Client: The target is an antibiotic biosynthesis monooxygenase from Paracoccaceae.

Target sequence: MIHEVAAIQIKPEAGILFERAFLRAVPLFERAKGCRFIRLERSVEDPLRYLIVIGWDMIEDHVSGFRSSEDYGRWRDLVGDLFAAPPLVDHTEVIVAYSLKDIG

Starting minibinder: GLPALKAERRAVQAEMARVERKQAPAQAQVDAIRDSPEGGTPEGKARMAALKRIVVPRPVKNTRLGNRDDQLEFMIKQAQ

The predicted pose of the binder on its target:
């Protein structure tokens, strides 16, 4: 499994609009071949900066499958006008994952 | 200018399409294995891995083309 990691900068005062648009976009990813999860993270230091993390079975499911689909167009229609800068996309694989007990 | 940005975006999109067409036959074999009962087996996973070594030019190129397309889309919208 590969993680897509997309850094997103949102226009002033558009953060809530983006968060709502993201929720409306979730079904587009749920039906995408090879998509396993999606989450939206918001930066604490800059609340207009977001990180989208998406689990794909293989990188081709994202870069060839989803990106060339009609649903990618629907995704960009929902969110594209809210961007203050072009998205920056990268892919990572998990090398180490470790869950700690809740220490309180 | 706007016409030059649109021309560059068309060229980037054409290259993405060429890469996809080149990969398509082997990707179809990978998908057929994945979608079959074999796809969850060690043998099926090994066959898919072998096909991917042949098919996938480095994922870095596809990611770079995608980021450039996004950048050009953004710049075109700003110029309109």
């Amino acid at each position: 499994m590969i993680h897509e990691v997309a850094a997103i900068q949102i226009k002033p005062e558009a953060g809530i609009l983006f968060e709502r648009a993201f929720l409306r976009a979730v079904p587009l990813f749920e039906r995408a071949k090879g998509c396993r999860f999606i989450r939206l993270e918001r930066s604490v230091e800059d609340p207009l900066r977001y990180l989208i993390v998406i689990g794909w079975d293989m990188i081709e499911d994202h870069v060839s499958g989803f990106r060339s689909s009609e649903d990618y167009g629907r995704w960009r229609d929902l969110v594209g006008d809210l961007f203050a800068a072009p998205p920056l996309v990268d892919h990572t694989e998990v090398i180490v994952a470790y869950s700690l007990k809740d220490i309180g | 200018g706007l016409p030059a940005l649109k021309a560059e975006r068309r060229a980037v999109q054409a290259e993405m399409a060429r890469v996809e067409r080149k990969q398509a036959p082997a990707q179809a074999q990978v998908d057929a294995i994945r979608d079959s009962p074999e796809g969850g087996t060690p043998e099926g996973k090994a066959r898919m891995a072998a096909l991917k070594r042949i098919v996938v030019p480095r994922p870095v190129k596809n990611t770079r083309l995608g980021n450039r397309d996004d950048q050009l889309e953004f710049m075109i919208k700003q110029a309109q």

Consultant: All structures and outcomes here are computed, and none has been confirmed by experiment.

Client: What happens with phenylalanine in place of the binder's Arg34?

Consultant: Predicted binding is greatly reduced. In the starting design, our template, this first-helix arginine lies against the target's Met58 and Lys33 and forms a salt bridge with its Asp61. Phenylalanine cannot supply that charge, which may explain the drop, but the mutant's placement is too uncertain to describe its contacts.

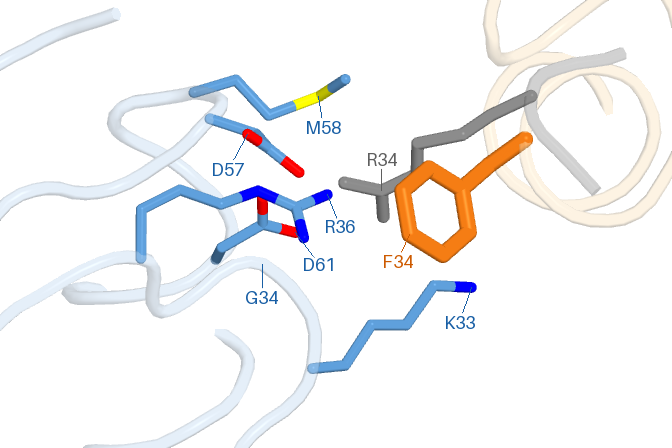
Phenylalanine in place of Arg34, overlaid on the template's pose near target Lys33, Met58 and Asp61, with the old side chain gray, the new one orange and target residues blue. In every panel, a dashed line is a polar contact in that particular model; the text follows the consensus of the predictions, so the two can differ.

Client: What about proline in place of Gln23, glutamate in place of Ala50 and alanine in place of Pro59?

Consultant: This mutant ranks better and becomes the template. Gln23 only grazed the target's Ser64, and neither Pro23 nor Glu50 makes a lasting contact. In the second helix, Ala59 keeps proline's contact with target Ile59 and adds Val63. Alanine may suit both the helix and that hydrophobic patch, though no one substitution can take the credit.

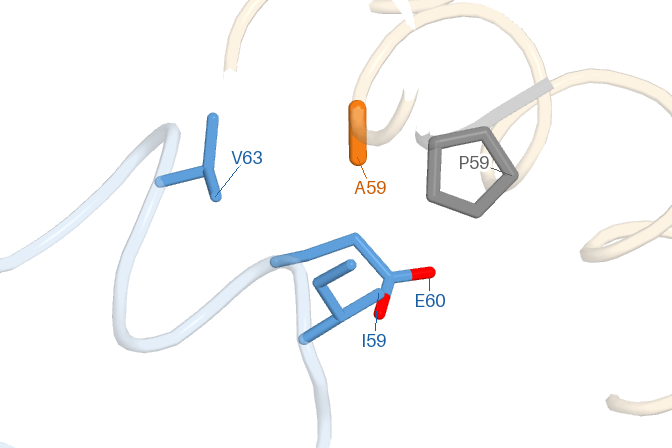
Alanine in place of Pro59, with target Ile59, Glu60 and Val63.

Client: And glutamate in place of Arg34?

Consultant: It ranks far worse. Glutamate makes no stable target contact, so the bridge to Asp61 and the contact with Met58 go. The binder's Gln27 and Val30 also leave target Glu60 and Met58. An acid is probably unwelcome among the target's own acids here.

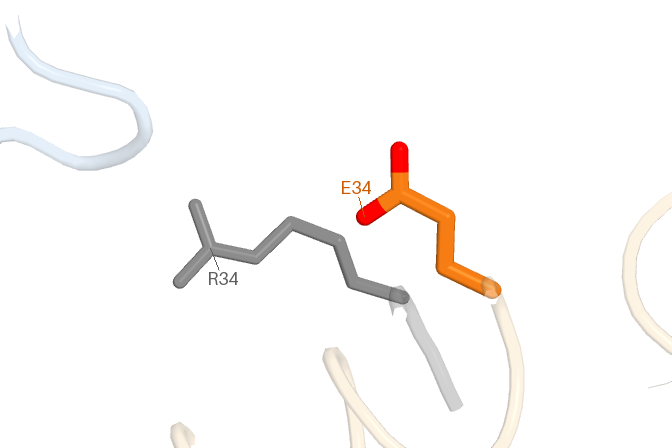
Glutamate in place of Arg34, with the template overlaid on the mutant's pose and no target residue near enough to draw.

Client: How about tyrosine in place of Arg34, tryptophan in place of Asp69 and valine in place of Asp70?

Consultant: Predicted binding falls sharply. Tyr34 hydrogen-bonds to target Asp57 instead of pairing with Asp61. In the second helix, both aspartates bridged to target Arg67, and Asp70 also to Arg76. Trp69 merely brushes Arg76, while Val70 rests on the target's Pro86 and Pro87. Losing charge pairs on both helices is a likely cause, but their shares cannot be separated.

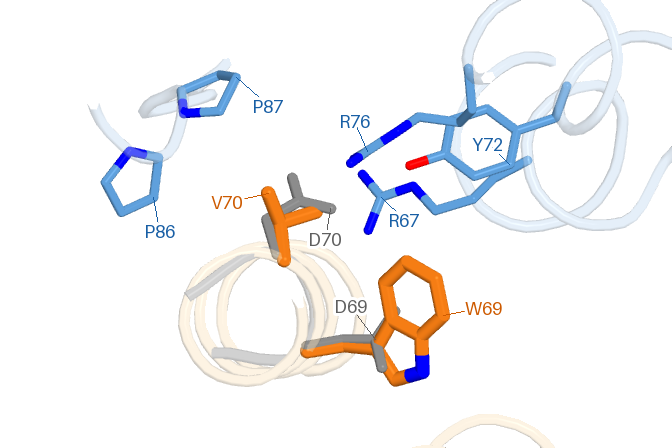
Tryptophan in place of Asp69 and valine in place of Asp70, with target Arg67, Arg76, Pro86 and Pro87.

Client: What does methionine in place of Gln71 do?

Consultant: Predicted binding is essentially unchanged, so Gln71 stays. Both side chains lie against the target's Pro86, suggesting that this second-helix contact needs neither glutamine's amide nor extra hydrophobicity.

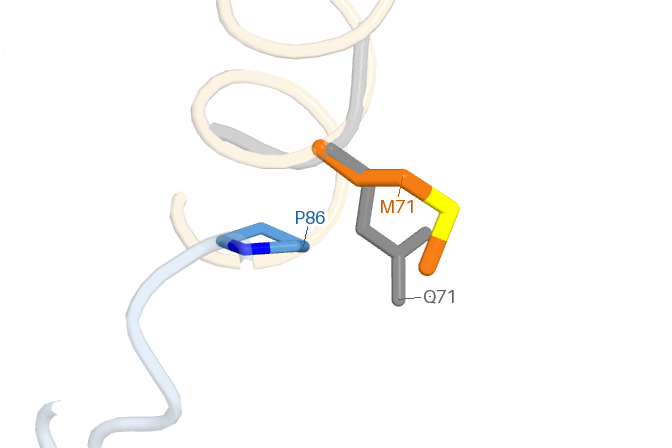
Methionine in place of Gln71, beside target Pro86.

Client: And proline in place of Val55?

Consultant: The mutant ranks worse. Val55, in the second helix, touches target Glu60, and proline does not. The binder's Arg34 also loses target Met58 and Asp61, although Gln27 picks them up. Proline restricts the backbone and may shift how this end of the binder sits.

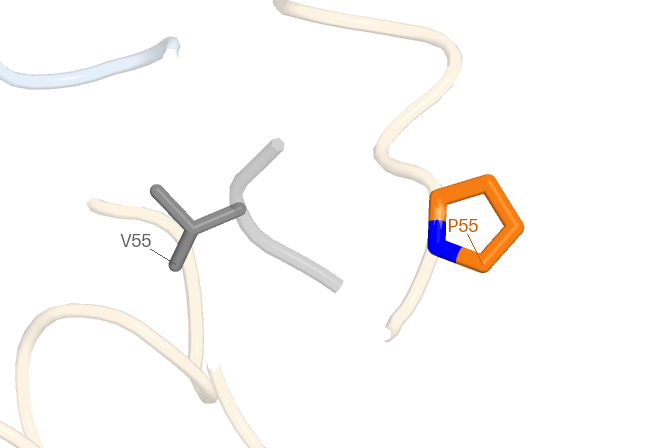
Proline in place of Val55, with the template overlaid on the mutant's pose and no target residue within drawing range.

Client: What about histidine in place of Arg58?

Consultant: Predicted binding is improved, and His58 joins the template. Neither residue at this second-helix position has a persistent target contact. Elsewhere, the binder's Asp31 is no longer close to the like-charged target Asp61, while its Glu20 loses a hydrogen bond to target Ser64. The contacts do not clearly explain the gain.

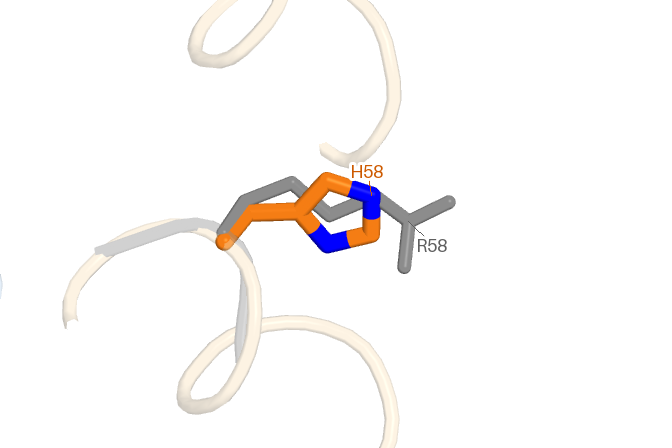
Histidine in place of Arg58, with no target residue close enough to show.

Client: How does leucine in place of Ala59 fare?

Consultant: Far worse than the template. Alanine now touches just target Ile59, whereas leucine also reaches Glu60 and Val63. Further along the helix, however, the binder's Asp69 loses its bridge to target Arg67, and Asp70 its hydrogen bond to target Tyr72. The extra bulk may push the helix out of position.

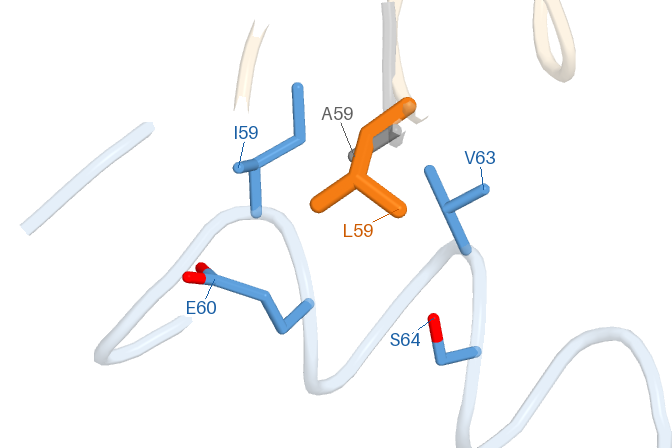
Leucine in place of Ala59, with target Ile59, Glu60, Val63 and Ser64.

Client: And glutamate in place of Gly66?

Consultant: Predicted binding is reduced. This second-helix glycine hydrogen-bonds through its backbone to target Arg67. Glutamate trades that for a salt bridge to the same arginine and contact with target Val63. Despite the matching charge, the close backbone approach that glycine allows seems more valuable.

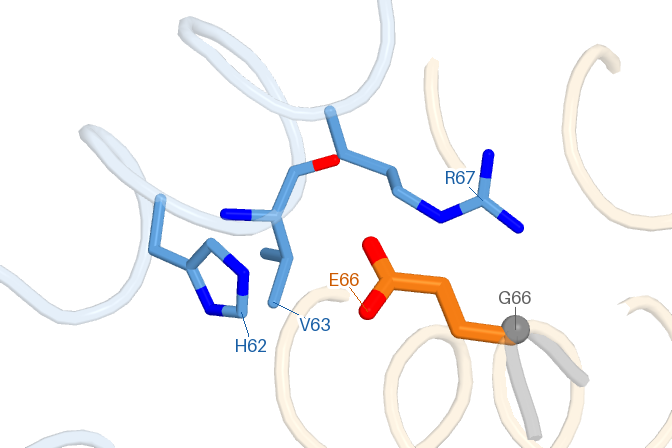
Glutamate in place of Gly66, with target His62, Val63 and Arg67.

Client: What about histidine in place of Gln27, tyrosine in place of Arg34 and glutamate in place of Asp69?

Consultant: That combination ranks worse. His27 keeps the contact with target Glu60, and Glu69 the bridge to target Arg67. Tyr34 touches the target's Met58 and hydrogen-bonds to its Asp57, but gives up the Asp61 bridge. The binder's Glu73 also parts from target Arg76. Those lost pairs are plausible causes, though nothing isolates them.

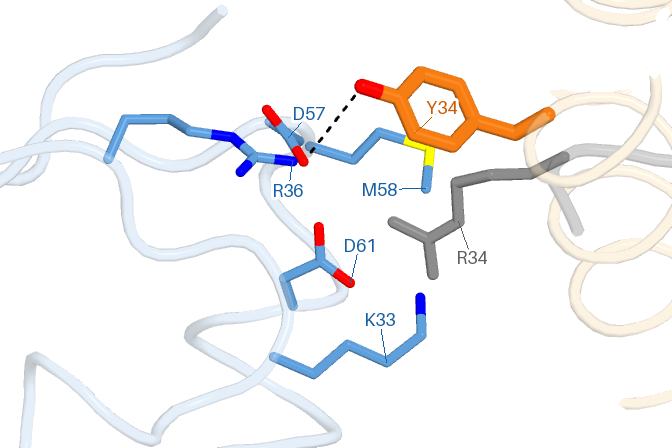
Tyrosine in place of Arg34, with target Lys33, Asp57, Met58 and Asp61.

Client: Suppose we have arginine in place of Gln27, aspartate in place of Arg34 and alanine in place of Glu73?

Consultant: Predicted binding is strongly reduced. Arg27 bridges to the target's Glu60 and Asp61, though it sits near the positive Lys33. Asp34 and Ala73 lose touch with the target, removing Glu73's bridge to Arg76, and the binder's Asp35 loses its bridge to Lys33. An arginine elsewhere on the first helix apparently cannot offset these losses.

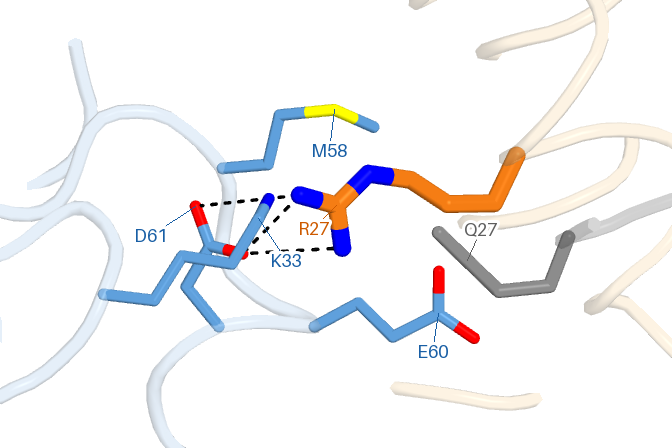
Arginine in place of Gln27, with target Lys33, Met58, Glu60 and Asp61.

Client: What comes of histidine in place of Lys52?

Consultant: It ranks about level, and the template keeps lysine. Lys52, in the second helix, leans on target Met58, while histidine meets target Glu60 and hydrogen-bonds to it. One contact seems to compensate for the other.

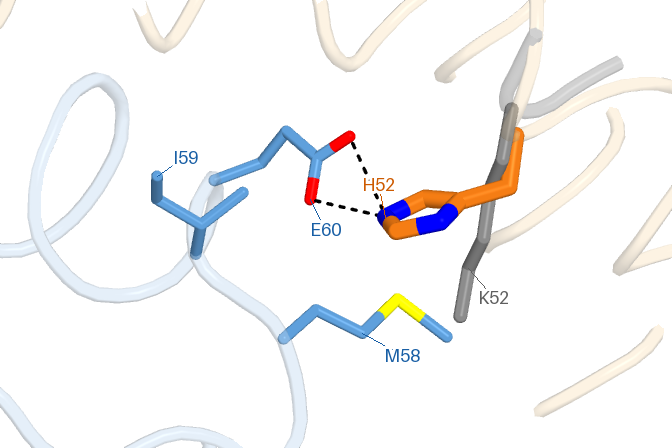
Histidine in place of Lys52, with target Met58, Ile59 and Glu60.

Client: And serine in place of Glu20, tyrosine in place of Lys52 and methionine in place of Asn67?

Consultant: Together they rank much worse. Ser20 hydrogen-bonds to target Ser64, which glutamate only touched, and Tyr52 adds target Ile59 to the Met58 contact. Met67 still lies against the target strand at Leu88 and Val89, but lacks asparagine's hydrogen bond to the Val89 backbone. That bond may help position the second helix, although the other substitutions could also be responsible.

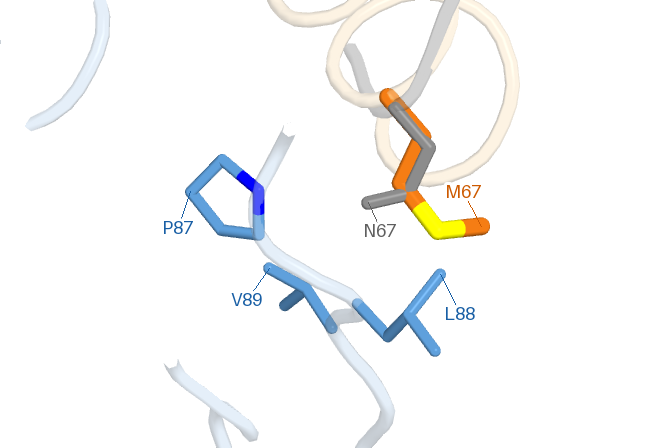
Methionine in place of Asn67, with target Pro87, Leu88 and Val89.

Client: How about glutamate in place of Lys52, isoleucine in place of Val55 and proline in place of Val60?

Consultant: Predicted binding is reduced. Glu52 and Ile55 preserve the contacts with target Met58 and Glu60 respectively, and position 60 stays off the interface, but the binder's Arg34 slips off Met58. Added negative charge near an acidic surface, or a proline within the helix, could be the cause; the contacts do not settle it.

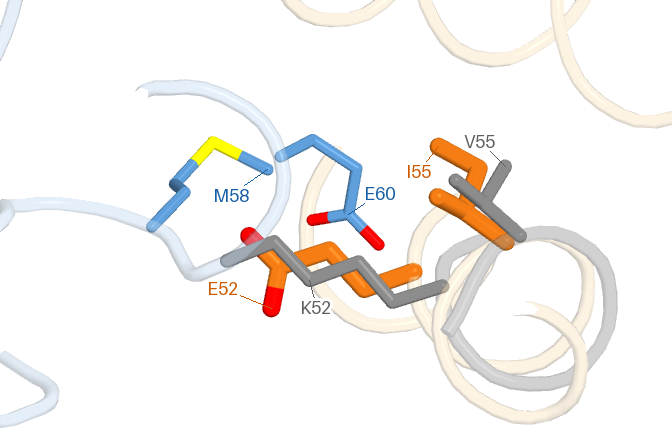
Glutamate in place of Lys52 and isoleucine in place of Val55, with target Met58 and Glu60.

Client: What about aspartate in place of Glu73?

Consultant: The ranking hardly moves, so Glu73 remains. The shorter acid still bridges to target Arg76. The binder's Lys77 loses its bridge to target Asp81 and comes near Arg76, at no evident cost. Either acid seems adequate here.

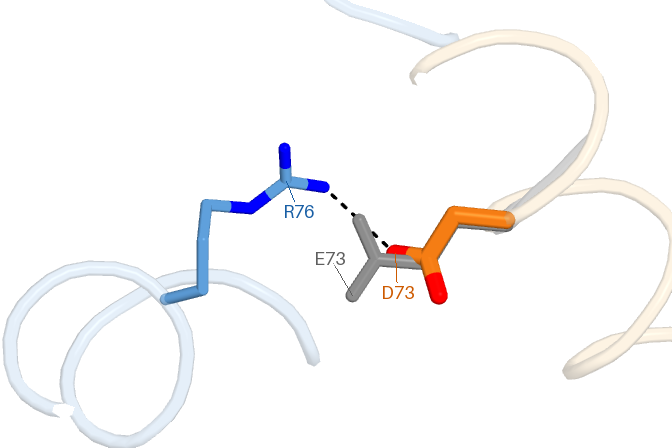
Aspartate in place of Glu73, beside target Arg76.

Client: And tryptophan in place of Arg34, phenylalanine in place of Val56 and asparagine in place of Phe74?

Consultant: The mutant ranks far worse and cannot be placed reliably on the target, so its contacts are unknown. In the template, Val56 only skims target Ile59 and Glu60, while Phe74 covers the target's Ala84, Ala85 and Pro86. Asparagine would probably suit that nonpolar loop poorly, but losing Arg34 might alone account for the drop.

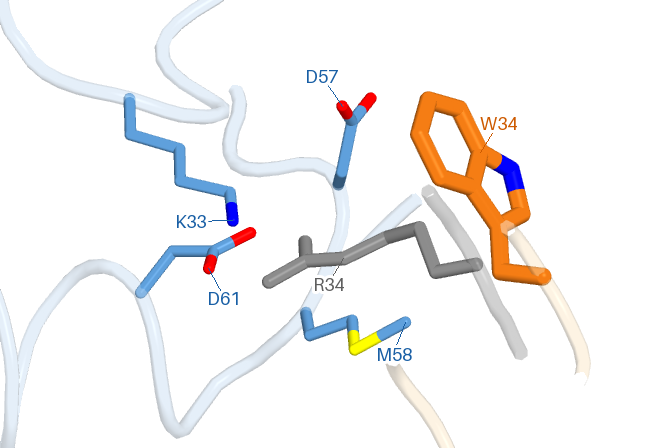
Tryptophan in place of Arg34, overlaid on the template's pose near target Lys33, Asp57, Met58 and Asp61.

Client: What happens with glutamine in place of Arg34, glycine in place of Asn62 and glutamine in place of Glu73?

Consultant: Predicted binding is greatly reduced. Gln34 loses target Asp61 and scarcely reaches Met58. Gly62, like asparagine, only grazes target Val63, and Gln73 turns the bridge to target Arg76 into a hydrogen bond. The binder's Asp35 and Asp69 lose their bridges too. Neutral amides appear to be poor stand-ins for these charges, though glycine may also loosen the helix.

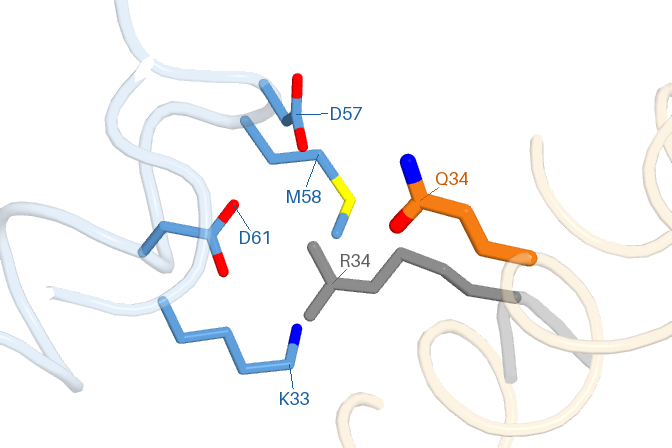
Glutamine in place of Arg34, with target Lys33, Asp57, Met58 and Asp61.

Client: And proline in place of Asn62?

Consultant: It ranks far below the template. Proline makes fuller contact with target Val63, but the binder's Arg34 loses target Met58 and its Asp35 loses target Lys33. Lacking a backbone amide hydrogen, proline may distort the second helix and disturb these distant contacts.

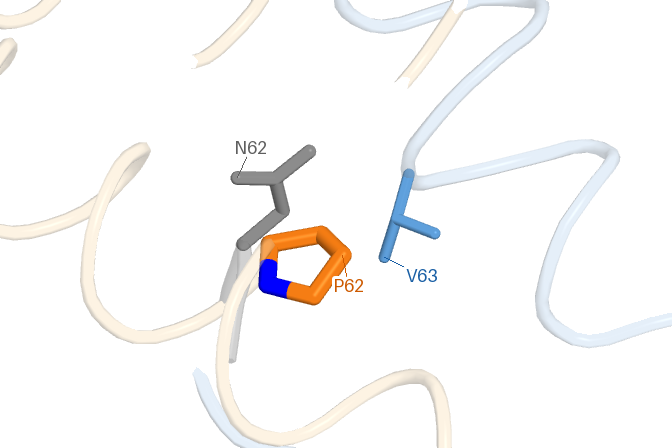
Proline in place of Asn62, beside target Val63.

Client: Which design is best overall?

Consultant: The template carrying Pro23, Glu50, His58 and Ala59. It ranks far better than the start, with a confidently predicted interface.

Its sequence is: GLPALKAERRAVQAEMARVERKPAPAQAQVDAIRDSPEGGTPEGKARMAELKRIVVPHAVKNTRLGNRDDQLEFMIKQAQ

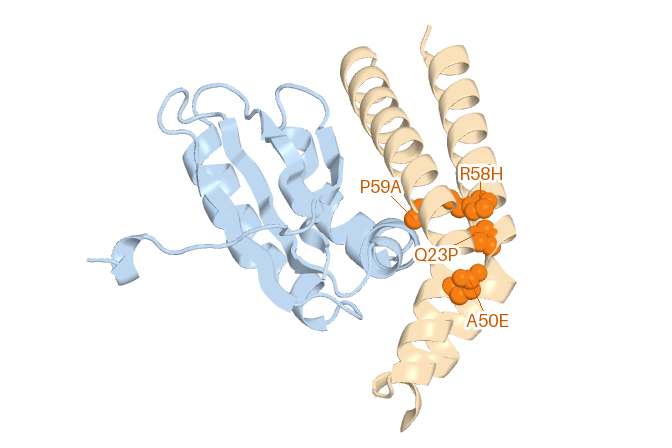
The final complex, with the target pale blue, the binder pale orange and side chains that differ from the start as orange spheres.

Client: So what does this target want from a binder?

Consultant: The predictions favor matched charges at both ends of the interface. At one end, binder Arg34 pairs with target Asp61 and lies against Met58, while binder Asp35 meets target Lys33. Every mutant lacking Arg34 ranks worse, including those where it is the only change. At the other end, the binder's acids at 69, 70 and 73 meet target Arg67 and Arg76, and its Phe74 covers the nonpolar loop from Ala84 to Pro86, though the support here comes mostly from combined substitutions.

Between them, the predictions favor a small residue at binder position 59 against target Ile59, glycine at 66 against target Arg67 and, less certainly, asparagine at 67 to bond with the target's Val89 backbone. They also favor His58 over arginine, for unclear reasons, and tolerate histidine at 52, methionine at 71 and aspartate at 73. They weigh against acidic or aromatic residues at 34, proline at 55 or 62, and larger side chains at 59 or 66, even when these add contacts.